The target was a TerB family tellurite resistance protein from Myxococcia, possibly a single domain of it. Its binding site spanned helices and loops, mixing acidic side chains with hydrophobic ones.

Target sequence: MLDQLDRRDRLRLVEFVCSFAWADLEVKPEERVFISRLISRLELDEEENLKVQQWLDRPPSLDGLDPISIPPAHRRIFLEEIEGLIESDGEVSEEERDSLEIFKQLLGD

Starting antibody Fv: VH: EVQLQQSGTVLARPGASVKMSCEASGYTFTTREIHWLKKRPGQGLEWIGTINPRKGETSYNQRFKGKAKLTAVTSTSTAYMELSSLTNEDSAVYYCTRTVGFFGFLILIAYWGQGTTLTVSS VL: DIQMTQTTSSLSASLGDRVTISCRASQDIGYYLTWYQQKPDGTVKLLIYYASFLYSGVPSRFSGSGSGTDYSLTISNLEQEDVANYFCQQSRSLPWTFGGGTKLEIK

Structure prediction before any mutation:
């Protein structure tokens, strides 16, 4: 599943996941654990991991994050990881739910 | 449910400073940025800047640097904007707003205060 | 800064009409275009985001279209409650910039 993503798409997946983690203007400890496990599962290298650490300190920028550009074959993977992130502490905030609904609408469902 | 209640109409003289408020309710204040907008008659809205109420971090439109100062008090869930060195050009309706969406892609101004009217006259 | 232009400042139409409001950006904004409605009482609602997506709770008689620099809002089957000021916003880059608005009135 995750091994179907090339290195660029793997980094983009983590960028979207970090963007959702900042929905509440902070990255919660449970979300940090989830993202750390995702980094390992994606086998990100040292340079890529450094970039993710920057996104854990400050939200990703607005540039280049377009859900519509996600290939249809990958959209389920992205959605599953984002859902896993926002459920990582057992509760989904209203802010996270709003962001998820917008994301789903842009993906075509 | 989500509400942004702004302070009342302000009458001020040129050269003065004013501070207006935006009290948030219906959500956890520290979870979303507050954006401030200016509306003058016959013109489009202007984006003044934003504040992250959790950390107090701000970002300003260059046009409003030195004119506007944004602050937030988390214990009262209230954002503030101070306008200094007032001129007739500062006469406008000012809105505080809250966004939805995600930081890296799509940020939507979904919730609006009712506006605060500032009139600057000699 | 990206300039947003709505050349029609006011528009008059009848109940049941189909109206189209235009918005033009000074440069390509890549669908990062949002439409808002401001009622006469001053309340503001988000209608359309990313050029064509209907925000939650917005009636389906509202629709958006466009690309690049040219965007449109269409209201089908015009109702009395649609009397409002309609304005566009680009969110491609900071500072966010807004169109001057188009006031819609019912004859």
């Amino acid at each position: 599943m995750l091994d179907q993503l090339d290195r660029r798409d793997r980094l983009r997946l983590v960028e979207f996941v970090c963007s959702f983690a900042w929905a509440d203007l902070e990255v919660k400890p449970e979300e940090r654990v989830f993202i750390s496990r995702l980094i390992s599962r994606l086998e990100l290298d040292e340079e890529e991991n450094l970039k993710v650490q920057q996104w854990l300190d400050r939200p990703p920028s607005l540039d280049g994050l377009d859900p519509i550009s996600i290939p249809p074959a990958h959209r389920r993977i992205f959605l599953e990881e984002i859902e896993g992130l926002i459920e990582s502490d057992g509760e989904v905030s209203e802010e996270e739910r709003d962001s998820l609904e917008i994301f789903k609408q842009l993906l075509g469902d | 449910e989500v509400q942004l209640q702004q302070s009342g109409t302000v009458l001020a003289r040129p050269g003065a400073s004013v501070k207006m408020s935006c009290e948030a309710s219906g959500y956890t204040f520290t979870t979303r940025e507050i954006h401030w907008l200016k509306k003058r008659p016959g013109q489009g809205l202007e984006w003044i800047g934003t504040i992250n109420p959790r950390k107090g971090e701000t970002s300003y439109n260059q046009r409003f640097k030195g004119k506007a100062k944004l602050t937030a008090v988390t214990s009262t869930s209230t954002a503030y904007m101070e306008l200094s060195s007032l001129t007739n050009e500062d006469s406008a309706v000012y809105y505080c707003t809250r966004t939805v969406g995600f930081f890296g892609f799509l940020i939507l101004i979904a919730y609006w205060g009712q506006g605060t009217t500032l009139t600057v006259s000699s | 800064d990206i300039q947003m232009t709505q050349t029609t400042s006011s528009l008059s139409a009848s109940l049941g009409d189909r109206v189209t409001i235009s918005c033009r950006a000074s440069q390509d904004i890549g669908y990062y275009l949002t439409w808002y409605q401001q009622k006469p009482d001053g309340t503001v609602k988000l209608l359309i985001y990313y050029a064509s997506f209907l925000y939650s709770g917005v009636p389906s008689r509202f629709s958006g279209s466009g690309s690049g620099t040219d965007y449109s809002l269409t209201i089908s089957n015009l109702e009395q409650e649609d009397v409002a000021n309609y304005f566009c916003q680009q969110s491609r880059s900071l500072p966010w910039t807004f169109g001057g608005g188009t006031k819609l009135e019912i004859k």

HC and LC denote the antibody's heavy and light chains, each numbered sequentially. All structures and outcomes were computed predictions of the interface, not measurements. Each candidate was compared with the reference, the best design up to that point.

## Candidate 1: HC 31 and 54

With HC Thr31→Arg/Arg54→His, computed binding went up. In CDR-H1, arginine replaced threonine's hydrogen bond to target Glu95 with a salt bridge and stayed against Asp24, though near the like-charged Lys28. In CDR-H2, histidine exchanged a salt bridge to target Glu26 for a hydrogen bond. A cation plausibly suited the acidic surroundings of position 31, but neither substitution was tested alone. Both entered the reference.

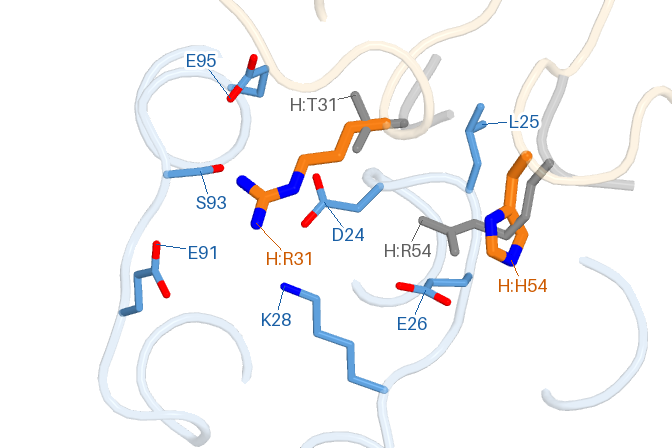
HC Thr31→Arg/Arg54→His near target Asp24, Glu26, Lys28 and Glu95, with old side chains gray, new ones orange and target residues blue. Dashes in these pictures mark polar contacts in a single prediction; the text counts only contacts that most of the models share.

## Candidate 2: LC 49

LC Tyr49→Phe ranked about the same. This framework tyrosine had rested on target Ile102 and Leu106 and hydrogen-bonded to Gln105. Phenylalanine lost the bond but lay against all of these residues, suggesting that the ring mattered more than its hydroxyl. The reference kept tyrosine.

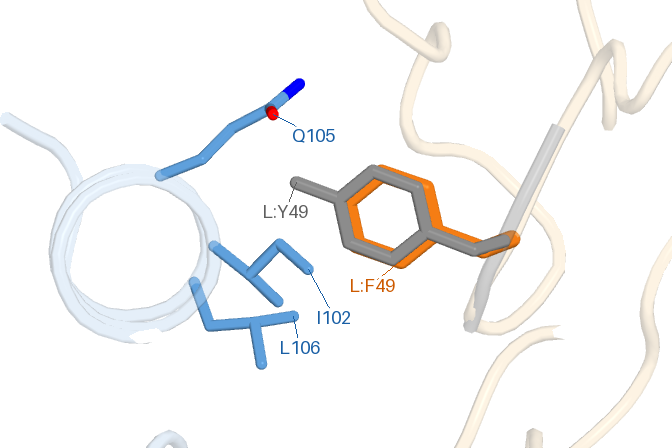
LC Tyr49→Phe beside target Ile102, Gln105 and Leu106.

## Candidate 3: HC 102 and 105

HC Phe102→Lys/Phe105→Leu ranked better. Both CDR-H3 rings had touched target Ser19 and Phe103, among other residues. Lysine made no lasting contact, while leucine settled against target Leu62 and Asp63. Elsewhere, HC Arg31 gained a salt bridge to target Asp24 and HC Val100 met target Asp98, although other contacts disappeared. The benefit may have come from this rearrangement rather than either side chain alone. Both substitutions were carried forward.

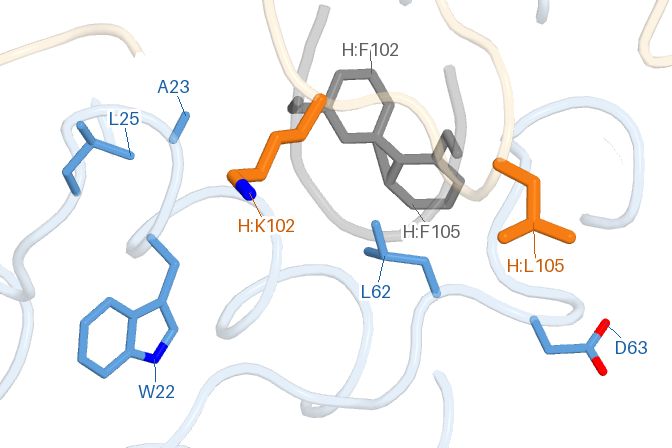
HC Phe102→Lys/Phe105→Leu near target Trp22, Ala23, Leu62 and Asp63, with the old binder superimposed on the new pose.

## Candidate 4: HC 32 and LC 49

Computed binding went down sharply with HC Arg32→Asp/LC Tyr49→Gln. The CDR-H1 arginine had formed a salt bridge with target Asp24 and hydrogen bonds to Ser99 and the backbone of Ala23 and Glu95. Aspartate only grazed Leu25. Glutamine preserved the bond to target Gln105 but lost Ile102. Reversing a charge beside acidic residues was probably costly, though the missing ring may also have contributed. The reference stood.

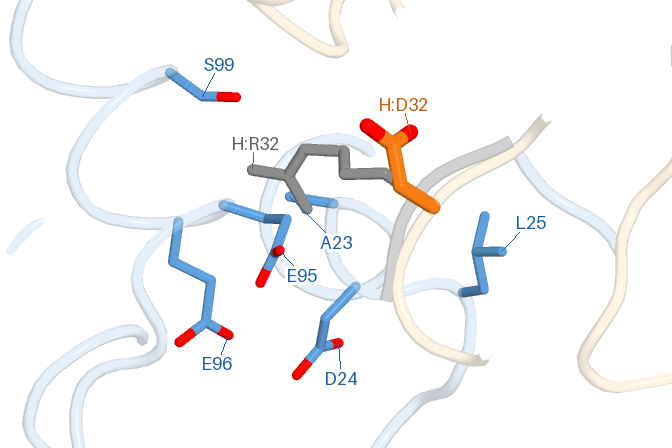
HC Arg32→Asp near target Ala23, Asp24, Leu25, Glu95 and Ser99.

## Candidate 5: HC 55 and 104

HC Lys55→His/Gly104→Met ranked worse and was set aside. Neither residue at CDR-H2 position 55 engaged the target steadily. In CDR-H3, glycine had skimmed the target loop around Leu65, whereas methionine pressed against Leu65, Asp66 and Pro67. Meanwhile, HC Arg31 lost its salt bridge to target Glu95. The added bulk may have disturbed the fit elsewhere.

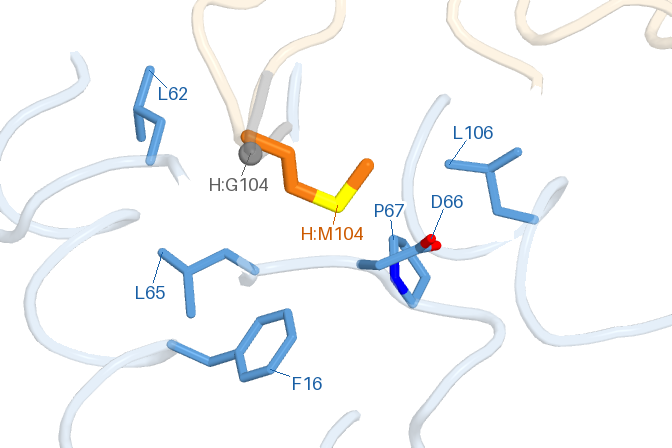
HC Gly104→Met near target Leu62, Leu65, Asp66 and Pro67.

## Candidate 6: LC 32 and 50

LC Tyr32→Leu/Tyr50→Phe ranked far worse. These tyrosines, in CDR-L1 and CDR-L2 respectively, had both donated hydrogen bonds to target Asp66. Leucine lost steady contact, and phenylalanine lay against target Ile68 and Leu106. Depriving the carboxylate of these hydroxyl partners was a likely cost. Both tyrosines stayed.

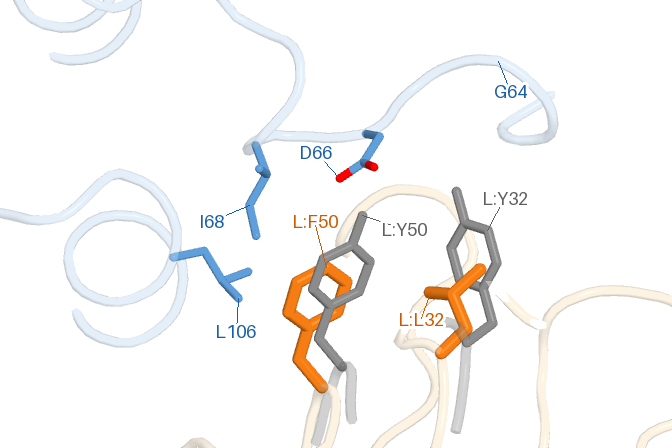
LC Tyr32→Leu/Tyr50→Phe near target Asp66, Ile68 and Leu106.

## Candidate 7: HC 101 and LC 55

For HC Gly101→Ser/LC Tyr55→His, computed binding went down. In CDR-H3, glycine had brushed target Ser99, and serine added only a glancing contact with Ile102. The CDR-L2 tyrosine had covered that isoleucine, but histidine did not, and HC Phe103 also left it. Poorer burial of this hydrophobic side chain may explain the decline. Neither substitution was kept.

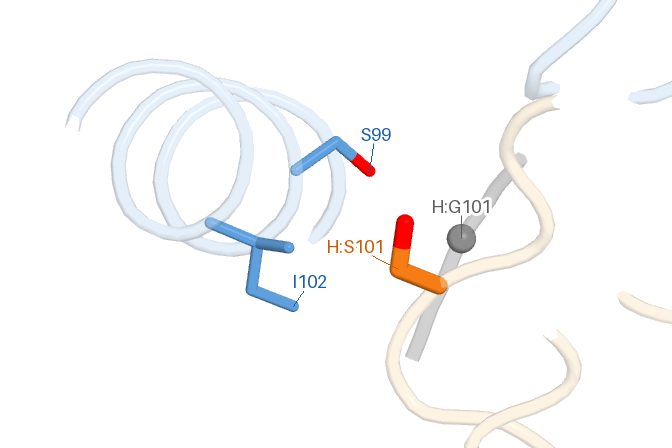
HC Gly101→Ser beside target Ser99 and Ile102.

## Candidate 8: HC 33 and 54

The pair HC Glu33→Ala/His54→Lys ranked far worse and was dropped. The CDR-H1 glutamate and CDR-H2 histidine had both leaned on target Leu25. Alanine scarcely reached it, and lysine left it while forming a salt bridge with Glu26. HC Arg31 and Arg32 also lost bonds to target Glu95. The new ion pair apparently could not offset these losses.

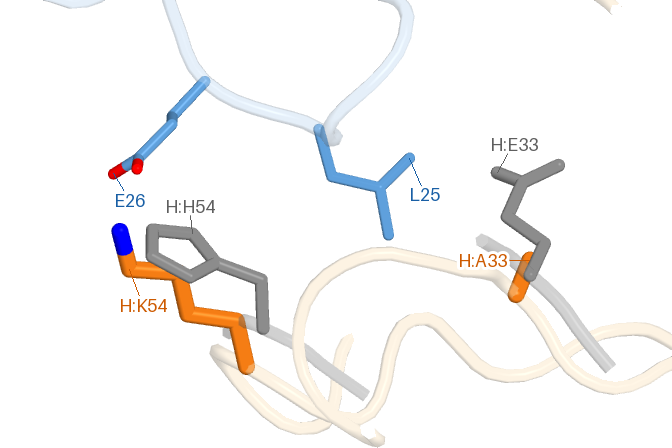
HC Glu33→Ala/His54→Lys beside target Leu25 and Glu26.

## Candidate 9: HC 31 and 103

HC Arg31→Thr/Phe103→Gly sent computed binding steeply down. Threonine offered a hydrogen bond to target Glu95 in place of salt bridges to Asp24 and Glu95. The CDR-H3 phenylalanine had lain along target Ser99, Ile102 and Leu106, whereas glycine merely grazed Ser19 and Phe20. The pose shifted, plausibly because charged and hydrophobic supports were removed together. The reference was unchanged.

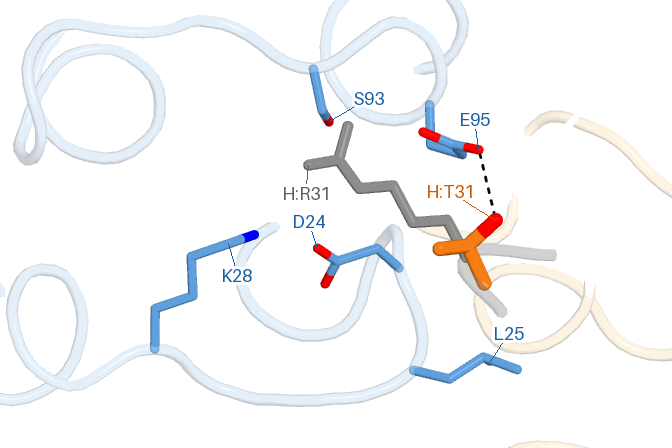
HC Arg31→Thr near target Asp24, Lys28 and Glu95.

## Candidate 10: HC 99

With HC Thr99→Asp, computed binding went up. Neither side chain at this CDR-H3 position held a target contact, so direct interactions did not explain the gain. Nearby, HC Val100 gained a backbone hydrogen bond to target Ser99, HC Lys102 reached target Leu62, and HC Phe103 met the target's own Phe103. Aspartate may have favored a better-fitting loop shape. This candidate became the reference.

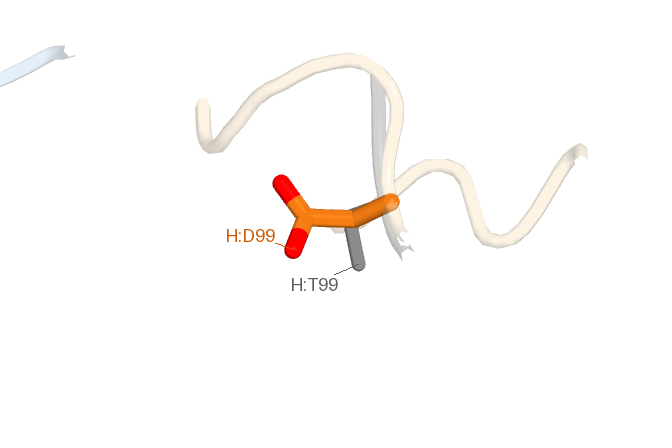
HC Thr99→Asp, with no target residue close enough to be drawn.

## Candidate 11: LC 32 and 50

LC Tyr32→Thr/Tyr50→Asp ranked far worse, leaving the reference in place. The short threonine hardly reached target Asp66, to which Tyr32 had hydrogen-bonded. Aspartate kept Tyr50's contact with target Leu106 but lost Ile68 and brought a negative charge close to Asp66. Repulsion probably compounded the loss of the rings.

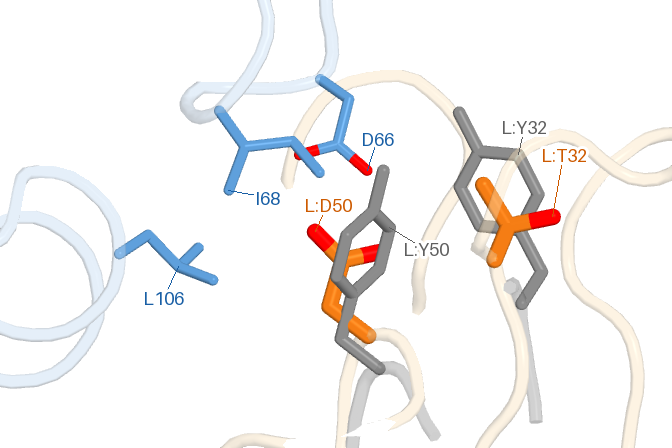
LC Tyr32→Thr/Tyr50→Asp near target Asp66, Ile68 and Leu106.

## Candidate 12: LC 32

Computed binding went down markedly with LC Tyr32→Trp, which was not retained. Tryptophan still lay against target Asp66 but made no hydrogen bond to it. Farther away, HC Arg32 lost its bonds to target Ala23, Asp24 and Ser99 and paired with Asp98. This lone substitution suggested that an aromatic ring was not enough: tyrosine's shape and hydroxyl apparently helped seat the whole Fv.

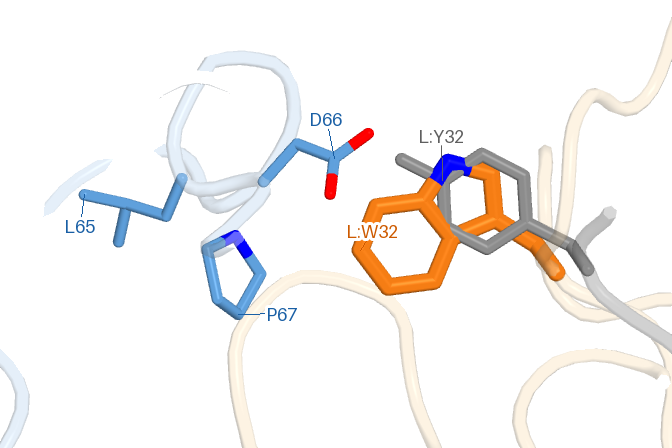
LC Tyr32→Trp beside target Leu65, Asp66 and Pro67.

## Candidate 13: HC 103 and 105

HC Phe103→Lys/Leu105→Tyr ranked far worse. Phenylalanine had nestled among target Pro67, Ser99, Ile102, Phe103 and Leu106, while lysine touched only Phe20. Tyrosine kept leucine's contacts with target Leu62 and Asp63 but lost the backbone hydrogen bond to Asp66. A charged side chain probably suited the largely nonpolar patch poorly. Neither change was adopted.

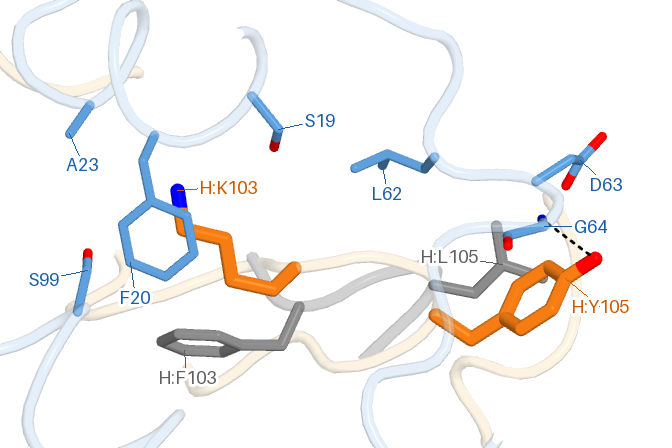
HC Phe103→Lys/Leu105→Tyr near target Phe20, Leu62, Asp63 and Ser99.

## Candidate 14: HC 31 and 100

With HC Arg31→Ser/Val100→Ala, computed binding went a long way down. Serine hydrogen-bonded to target Glu95 but could not replace arginine's salt bridges. In CDR-H3, alanine largely lost valine's contact with target Asp98, and the backbone bond to Ser99 disappeared there. HC Arg32 also switched from target Asp24 to Glu95 and Asp98. Either shortened side chain could have been responsible, and the reference kept both longer ones.

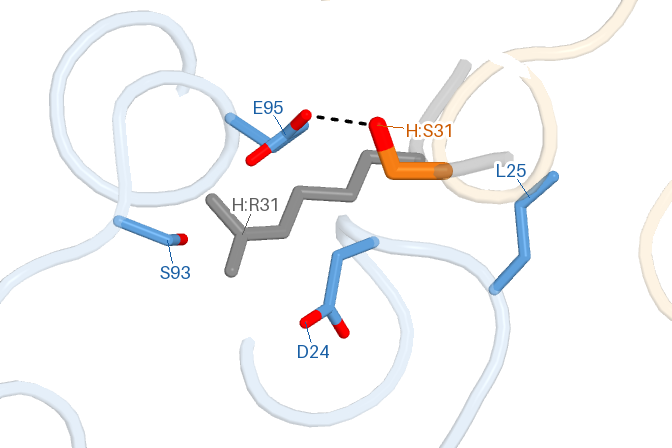
HC Arg31→Ser near target Asp24 and Glu95.

## Candidate 15: HC 103 and LC 49

HC Phe103→Met/LC Tyr49→Ser ranked far worse and was discarded. Methionine preserved phenylalanine's contacts and added target Phe20. Serine, however, lost tyrosine's hold on target Ile102, Gln105 and Leu106, and HC Arg32 again left target Asp24. The contacts pointed toward the missing LC ring, although methionine was not tested separately.

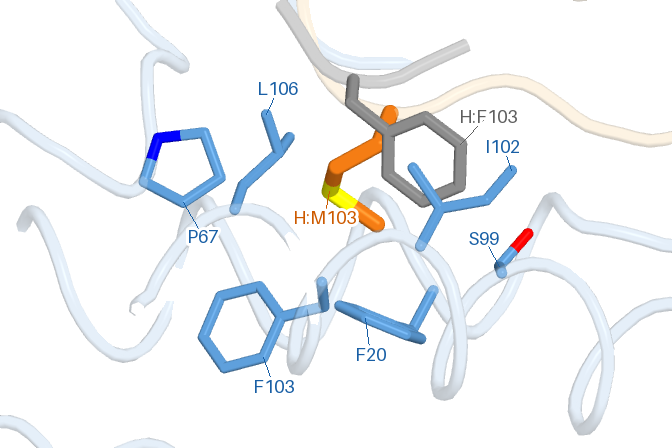
HC Phe103→Met among target Phe20, Pro67, Ile102, Phe103 and Leu106.

## The resulting design

Candidate 10 was the best overall, carrying HC Thr31→Arg/Arg54→His/Thr99→Asp/Phe102→Lys/Phe105→Leu. It ranked far better than the start, with a confidently predicted interface.

Final sequence: VH: EVQLQQSGTVLARPGASVKMSCEASGYTFTRREIHWLKKRPGQGLEWIGTINPHKGETSYNQRFKGKAKLTAVTSTSTAYMELSSLTNEDSAVYYCTRDVGKFGLLILIAYWGQGTTLTVSS VL: DIQMTQTTSSLSASLGDRVTISCRASQDIGYYLTWYQQKPDGTVKLLIYYASFLYSGVPSRFSGSGSGTDYSLTISNLEQEDVANYFCQQSRSLPWTFGGGTKLEIK

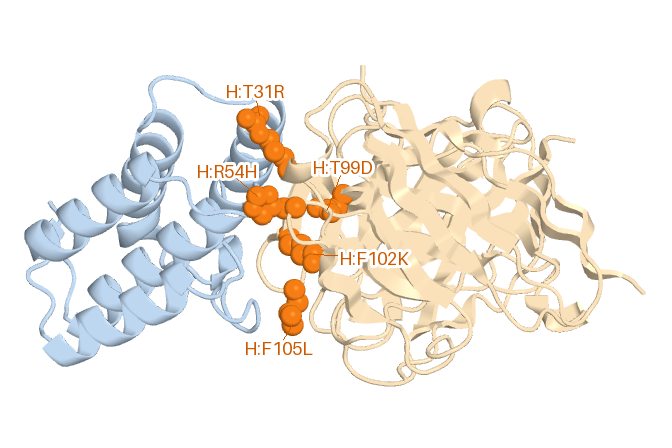
The final complex, with the target pale blue, the binder pale orange and side chains differing from the start as orange spheres.

## What the predictions favored

At target Asp24 and Glu95, the predictions favored long cationic side chains, supplied by HC Arg31 and Arg32, with HC Glu33 and His54 covering nearby target Leu25. The hydrophobic surface around target Ile68, Ile102 and Leu106 was best served by rings at HC 103 and LC 49, 50, 53 and 55, though the hydroxyl at LC 49 was dispensable. Target Asp66 called for tyrosine at LC 32, the clearest preference shown by a lone substitution.

In CDR-H3, the preferred combination had aspartate at 99, valine at 100, lysine at 102, leucine at 105 and glycines at 101 and 104, perhaps partly for loop shape. Most of these preferences rested on paired substitutions. Taken together, the predictions argued against placing acids beside target Asp24 or Asp66, stripping cover from the hydrophobic surface, or adding local contacts at the expense of the CDR-H1 arginine network.